The target is a DUF1492 domain-containing protein from Bacillota, and the sequence here may be just one domain of it. Its binding site is a largely helical surface where hydrophobic side chains lie among charged and polar ones.

Target sequence: MKNTSITNNITFENNKKLKNKIEKLLIAYRKIDFYISDRLESIVEYLNQVDLNNVKNIIIIFNIDLEDDIDDIKKEQFKNNNYTLYLKIMDVTLAKLDKYPDKGKVYAEIIRLKYFEKEKHCNERISEIICVSRSTYYRYLKQANIAFGEILFNYIIPEIESMLQENEVDKN

The starting design, an 82-residue minibinder: MTLRELEKLVELMKERAKKVKSEKDRKQLKFLLKLARFFYAGSEDVDEEIPELLEEAIEEADDPETVIKILEKAIKIVKKKQ

Predicted structure:
Amino acid sequence: MKNTSITNNITFENNKKLKNKIEKLLIAYRKIDFYISDRLESIVEYLNQVDLNNVKNIIIIFNIDLEDDIDDIKKEQFKNNNYTLYLKIMDVTLAKLDKYPDKGKVYAEIIRLKYFEKEKHCNERISEIICVSRSTYYRYLKQANIAFGEILFNYIIPEIESMLQENEVDKN
Amino acid sequence: MTLRELEKLVELMKERAKKVKSEKDRKQLKFLLKLARFFYAGSEDVDEEIPELLEEAIEEADDPETVIKILEKAIKIVKKKQ
């Protein structure tokens, strides 16, 4: 009997944890948007107040293991003015998904209707809007969440981390 | 992002550039410019001239006076489009 190198592909476990994390972040979008909806805040006003520590704190939220919902993570690492950065990172991710090849535009529309619009749409209504069967819709929703998460964690967050690293410096 | 918001953003960056006194200030200015470029590029209707000027300002971030001149050009472009 030949010896077999055991190779367990733990990528499946990491992908499942990533999917759960992405869904929690997406569900939190509408709640966070509500928290700032009565405040007059624009990206200009946010950038006037932002510093490196604010950006670092938001990036930590995306990198930590979320337990339940976003409310649990806003204690130490999530100041009031950090809400705008969170929403903006998610908005940029959705814009990238919209331009992603193949079904990117359909996936972005699903994410926008389910999580981003102020009016909450039930799954059945979204399937009607995008003109697919309910079984196809649930398959697309799962794929959309995965695609959104891949863009967020493979492109968007690393780009911001790179900007932070470049700014910290030269001593070492 | 509206043209009025864009004008305010570019003015903000110019005022920050005027206040640069130290290497730490220059690095923070460079970071702010990169962040503004990042958020502007995610906008639906991107005027290609503005991102090019932001990129030029990022490249010149060690010289705040040059950054100010670049941002003044950007302000003129935004005002002309209004």
């Amino acid at each position: 009997m030949k010896n077999t190198s055991i190779t367990n592909n733990i990528t499946f476990e990491n992908n499942k944890k990533l999917k759960n994390k992405i869904e929690k972040l997406l569900i939190a979008y509408r709640k966070i948007d509500f928290y700032i909806s009565d405040r007059l805040e624009s990206i200009v006003e946010y950038l006037n107040q932002v510093d490196l520590n604010n950006v670092k704190n938001i990036i930590i939220i995306f990198n930590i293991d979320l337990e339940d919902d976003i409310d649990d993570i806003k204690k130490e690492q999530f100041k009031n003015n950090n809400y705008t950065l969170y929403l903006k990172i998610m908005d940029v991710t959705l814009a990238k998904l919209d331009k992603y090849p193949d079904k990117g535009k359909v996936y972005a529309e699903i994410i926008r209707l389910k999580y981003f619009e102020k009016e909450k749409h039930c799954n059945e209504r979204i399937s009607e809007i995008i003109c697919v069967s309910r079984s196809t819709y649930y398959r697309y929703l799962k794929q959309a969440n995965i695609a959104f998460g891949e863009i967020l964690f493979n492109y968007i967050i690393p780009e911001i981390e790179s900007m932070l690293q470049e700014n910290e410096v030269d001593k070492n | 992002m509206t043209l009025r918001e864009l004008e305010k953003l570019v003015e903000l960056m110019k005022e920050r550039a005027k206040k640069v006194k130290s290497e730490k200030d220059r690095k923070q200015l460079k970071f702010l410019l990169k962040l503004a470029r990042f958020f502007y590029a995610g906008s639906e209707d991107v005027d290609e001239e503005i991102p090019e000027l932001l990129e030029e300002a990022i490249e010149e971030a060690d010289d705040p006076e040059t950054v100010i001149k670049i941002l003044e050009k950007a302000i003129k472009i935004v005002k002309k489009k209004q």

All structures and effects on binding here are computed by a model, with nothing measured at the bench.

The binder engages the target with its first two helices. Mutations are always in the binder, and each design is built from and compared with the current lead, the best design so far.

## Design 1: position 32

This design puts isoleucine in place of Leu32, a second-helix residue resting against target Leu47. The mutation is predicted to be tolerated, without gain, and is not kept. Ile32 only grazes target Leu47 and Val50, but its similar hydrophobic bulk probably suffices.

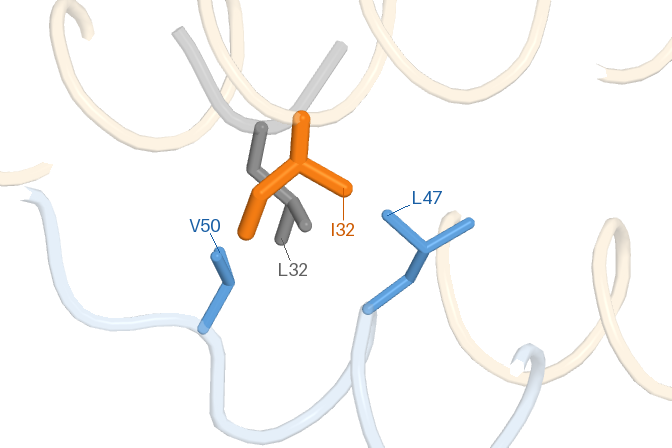
Isoleucine (new, orange) in place of Leu32 (old, gray), with target Leu47 and Val50 (blue). Only one of the repeated predictions is pictured each time, with dashes for its possible hydrogen bonds; only those that persist from model to model count as bonds in the text.

## Design 2: positions 39 and 42

Farther along the second helix come tryptophan in place of Phe39 and glutamate in place of Gly42. Phe39 contacts target Ile43, Leu47, Leu85 and Lys88, while Gly42 skims target Val92 and Ala95.

Predicted affinity holds about level, and neither is kept. Trp39 meets target Tyr46, Leu85 and Lys88, while Glu42 touches target Val92 and forms a salt bridge with Lys96. The mutations may each be neutral, or may cancel.

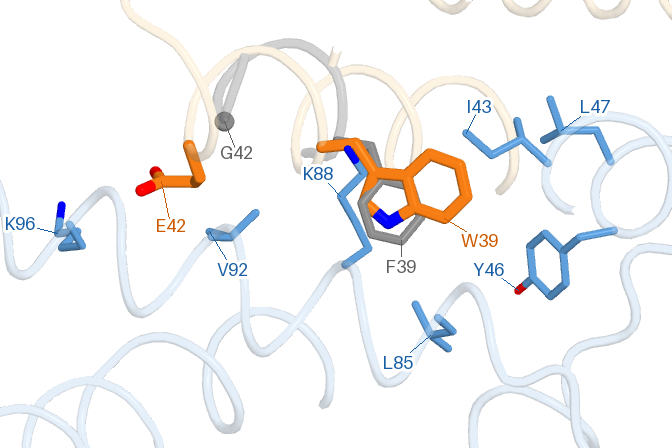
Tryptophan in place of Phe39 and glutamate in place of Gly42, with target Tyr46, Lys88, Val92 and Lys96.

## Design 3: positions 12 and 34

Glutamine in place of Leu12 accompanies isoleucine in place of Lys34. Leu12, on the first helix, touches target Leu47 and Asn48. Lys34, on the second, lies against target Met163 and pairs with Glu166.

Predicted affinity falls, and both are dropped. No reliable pose emerges, so contacts cannot show whether lost hydrophobic packing or the lost charge is responsible.

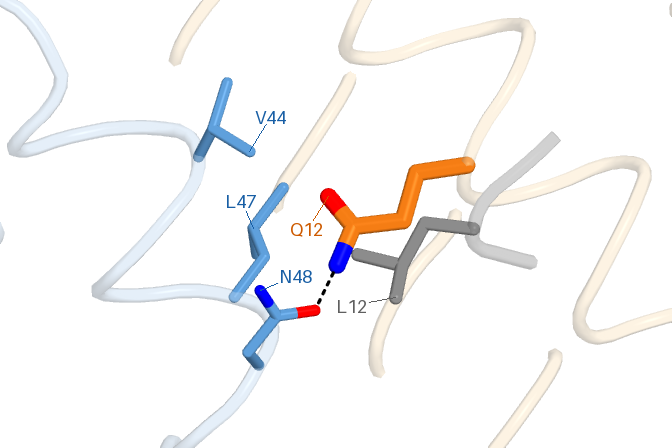
Glutamine in place of Leu12, with target Val44, Leu47 and Asn48.

## Design 4: position 23

Glutamine goes in place of Glu23, a second-helix residue with no lasting target contact. Predicted binding scarcely changes, so Glu23 stays. The glutamine also finds no steady partner, which probably explains the indifference.

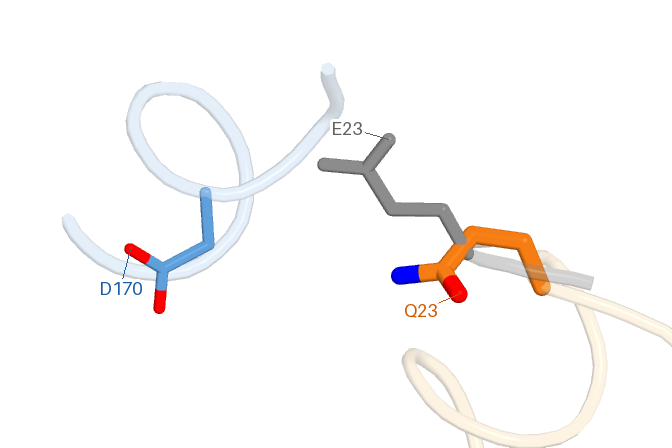
Glutamine in place of Glu23, with target Asp170.

## Design 5: position 36

Proline goes in place of Ala36, another second-helix residue without a lasting target contact. This is predicted to be severely damaging and is discarded. The model cannot place the binder reliably. Proline lacks a backbone amide hydrogen, so it likely disrupts the helix that presents most of the interface.

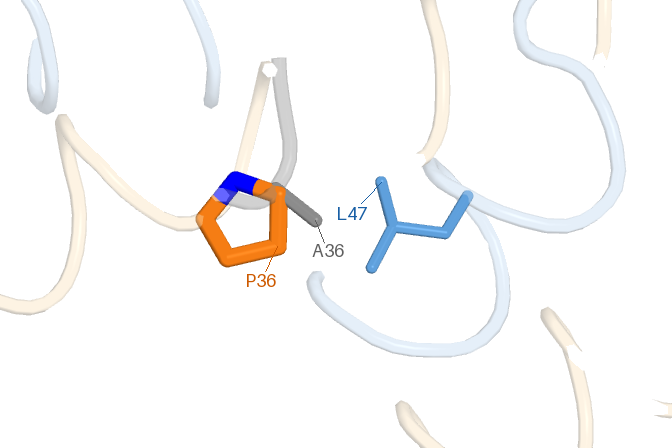
Proline in place of Ala36, with target Leu47.

## Design 6: positions 41 and 42

Lysine in place of Ala41 joins glutamate in place of Gly42, late in the second helix. Ala41 has no steady target partner, and Gly42 skims target Val92 and Ala95.

The modelled interface improves, making this the current lead. Glu42 touches target Val92, forms a salt bridge with Lys96, and hydrogen-bonds to Tyr155 and, through backbone, Lys99. Lys41 merely brushes target Lys99. An acid plausibly suits this lysine-bearing patch, but it brought no net gain in design 2, and neither mutation is tested alone.

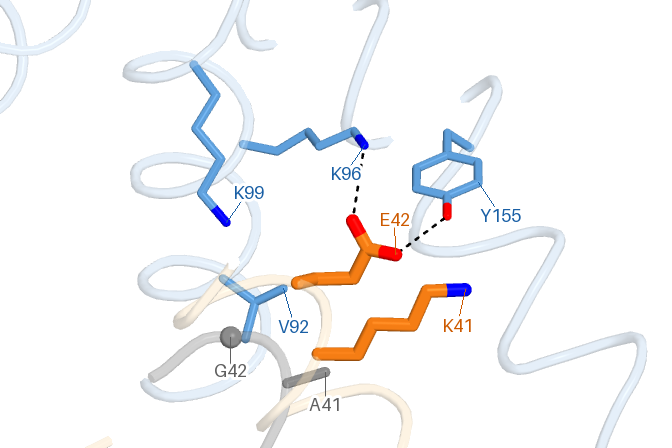
Lysine in place of Ala41 and glutamate in place of Gly42, with target Val92, Lys96, Lys99 and Tyr155.

## Design 7: positions 38 and 39

The second helix receives leucine in place of Phe38 and lysine in place of Phe39. Phe38 sits against target Tyr155, Ile156, Glu159, Ile160 and Met163, and Phe39 against target Leu85, Lys88, Ile89 and Val92.

Predicted affinity falls steeply, so both phenylalanines stay. There is no trustworthy pose to inspect. Shrinking one side chain and charging the other probably suits this largely hydrophobic surface poorly.

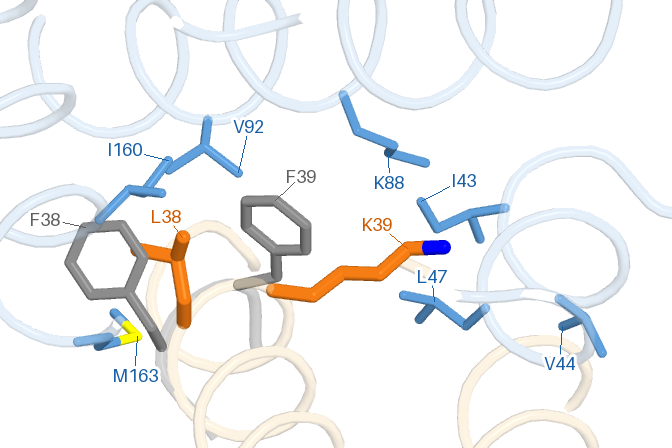
Leucine in place of Phe38 and lysine in place of Phe39, overlaid on the current lead's pose, with target Lys88, Val92, Ile160 and Met163.

## Design 8: positions 42 and 45

This design has leucine in place of Glu42 and tyrosine in place of Asp45. Glu42 engages target Val92, Lys96, Lys99 and Tyr155, while Asp45, in the following loop, touches target Lys99.

The pair is predicted to diminish binding and is dropped. Leu42 retains only target Val92, and Tyr45 has no steady contact. Removing two acids beside target lysines is the likely cost.

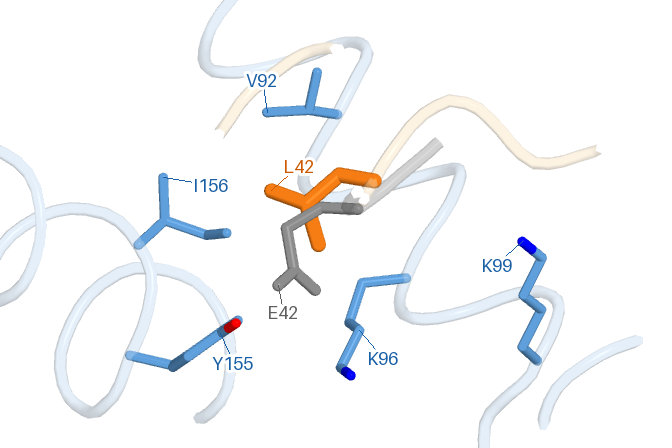
Leucine in place of Glu42, with target Val92, Lys96, Lys99 and Tyr155.

## Design 9: position 34

The sole mutation is glutamine in place of Lys34, which rests on target Met163 and forms a salt bridge with Glu166.

Predicted affinity rises sharply, and this becomes the current lead. Gln34 still touches target Met163 and hydrogen-bonds to both Glu166 and Asn167. Meanwhile, binder Lys30 switches its salt bridge from target Asp170 to Glu166. The amide seems to satisfy two polar neighbours while another lysine takes over the charge pairing.

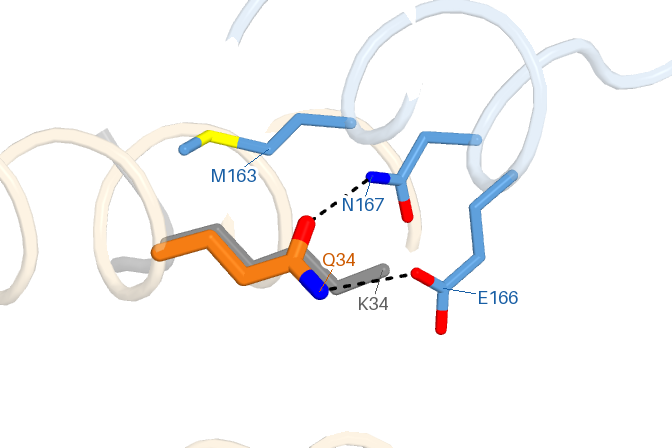
Glutamine in place of Lys34, with target Met163, Glu166 and Asn167.

## Design 10: positions 16 and 39

Valine in place of Arg16 comes with tryptophan in place of Phe39. From the first helix, Arg16 hydrogen-bonds to the target backbone at Leu47 and Asn48. Phe39 touches target Leu85, Lys88 and Val92.

The modelled interface deteriorates, and neither is kept. Trp39 preserves those partners, whereas Val16 has no steady contact. Suspicion falls on the lost hydrogen bonds, which valine's side chain cannot make, though that mutation is not isolated.

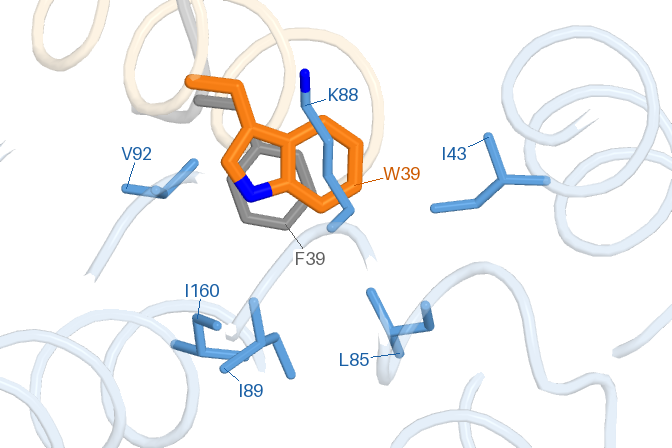
Tryptophan in place of Phe39, with target Leu85, Lys88 and Val92.

## Design 11: positions 8 and 32

Next are methionine in place of Lys8 and serine in place of Leu32. Lys8, on the first helix, touches target Leu40 and Val44 and pairs with Glu41. Leu32 covers target Leu47 and Val50.

Together they are predicted to be damaging, and the current lead stands. Met8 keeps only target Val44, while Ser32 hydrogen-bonds to the backbone of target Leu47. That bond apparently cannot repay the lost packing and salt bridge.

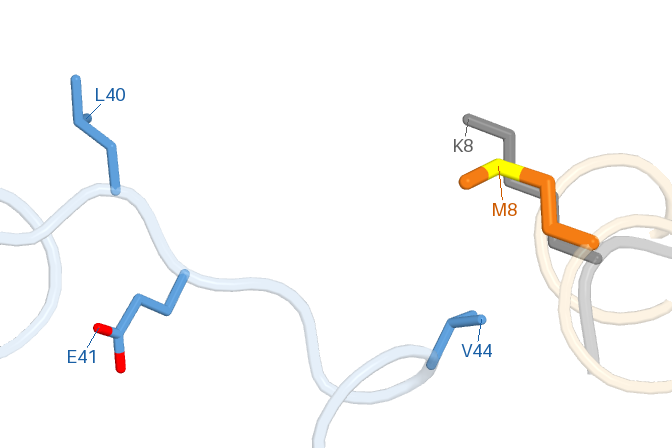
Methionine in place of Lys8, with target Leu40, Glu41 and Val44.

## Design 12: positions 9 and 28

Asparagine goes in place of both Leu9 and Gln28. Leu9, on the first helix, contacts target Leu47. Gln28, on the second, just reaches target Val50 and Asp51.

The pair is predicted to boost binding, giving a new current lead. Asn9 still touches target Leu47, while Asn28 settles against target Asp51 and hydrogen-bonds to the Leu52 backbone. Elsewhere, binder Glu44 takes over from Glu5 in pairing with target Lys88. The shorter amide at 28 may fit the backbone better, but the credit cannot be divided.

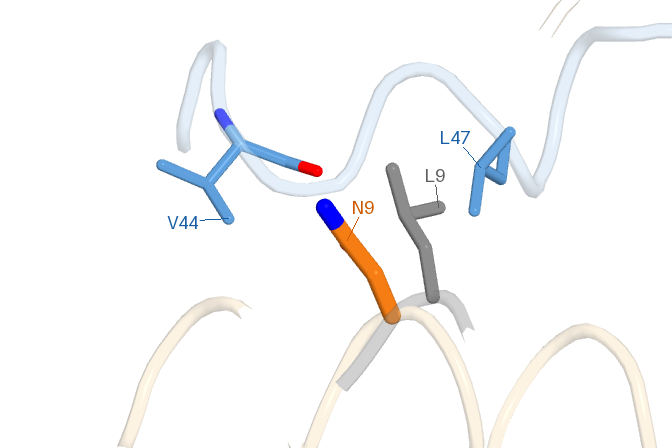
Asparagine in place of Leu9, with target Val44 and Leu47.

## Design 13: positions 27 and 31

The second helix takes arginine in place of Lys27 and leucine in place of Phe31. Lys27 lightly contacts target Leu52, Asn167 and Val169. Phe31 nestles among target Val50, Asp51, Leu52, Val55, Met163 and Leu164.

The modelled interface is about as good as before, and neither is adopted. Leu31 keeps the same partners, suggesting that hydrophobic bulk matters more here than aromaticity. Arg27 hydrogen-bonds to the backbone of target Asn167, but binder Lys30 loses its salt bridge.

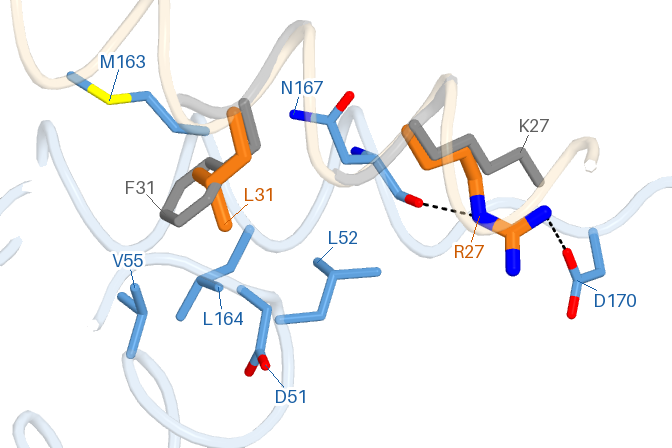
Arginine in place of Lys27 and leucine in place of Phe31, with target Leu52, Val55, Met163 and Asn167.

## Design 14: positions 12 and 32

Arginine in place of Leu12 is paired with serine in place of Leu32. Leu12 now only brushes target Asn48, while Leu32 covers target Leu47 and Val50.

Predicted affinity falls, so both leucines remain. Arg12 leans on target Asn48, Ser32 retains only target Val50, and binder Lys30 and Gln34 lose their bonds to target Glu166. Both designs with Ser32 fare worse, hinting that this position needs hydrophobic bulk, though each carries another mutation.

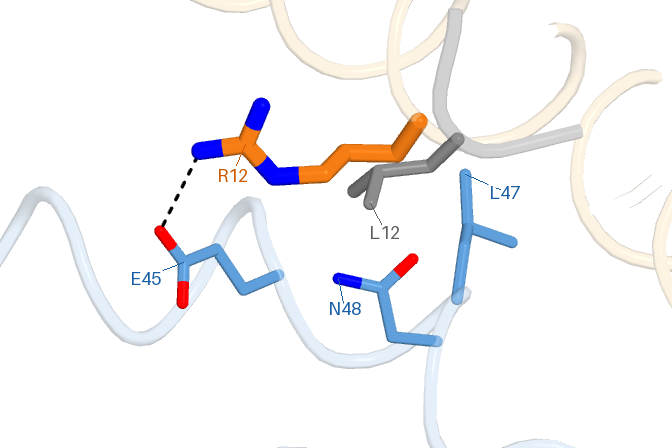
Arginine in place of Leu12, with target Glu45, Leu47 and Asn48.

## Design 15: positions 28 and 34

Here leucine stands in place of Asn28 and glycine in place of Gln34. Asn28 engages target Asp51 and the Leu52 backbone, while Gln34 engages target Met163, Glu166 and Asn167.

The combination is predicted to diminish binding and is dropped. Leu28 touches target Leu52 without a hydrogen bond, Gly34 hardly reaches target Met163, and binder Lys30 loses its salt bridge. The missing polar bonds probably matter, and glycine may also loosen the helix.

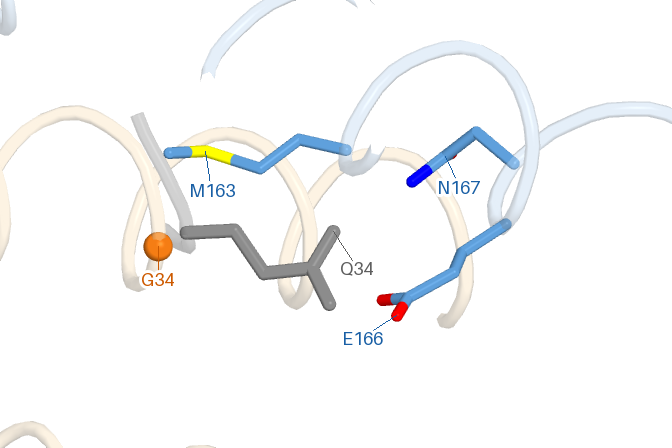
Glycine in place of Gln34, with target Met163, Glu166 and Asn167.

## What the target wants

Design 12 is the best overall, with a confidently modelled interface and predicted binding far better than the start. It carries Asn9, Asn28, Gln34, Lys41 and Glu42.

Its sequence: MTLRELEKNVELMKERAKKVKSEKDRKNLKFLLQLARFFYKESEDVDEEIPELLEEAIEEADDPETVIKILEKAIKIVKKKQ

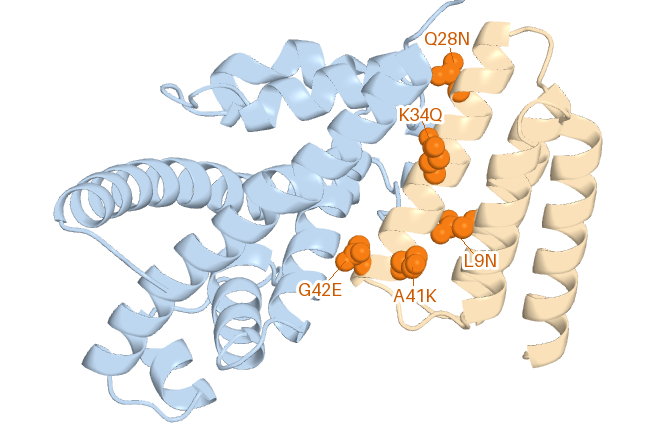
The whole final complex, with the target pale blue, the binder pale orange and side chains that differ from the start as orange spheres.

The predictions favor a second helix with hydrophobic side chains at binder positions 31, 32, 35, 38 and 39, facing target Leu47, Val50, Val92, Ile160, Met163 and their neighbours. Leucine at 31, isoleucine at 32 and tryptophan at 39 appear tolerable.

Around that core, they favor well-matched polar groups. The clearest case is glutamine at 34, facing target Glu166 and Asn167. Paired mutations also support glutamate at 42 for target Lys96 and Tyr155, and arginine at 16 and asparagine at 28 for the target backbone.

They argue against proline within the second helix and, less directly, against serine at 32, leucine at 38 combined with lysine at 39, and trading the surrounding polar contacts for nonpolar side chains.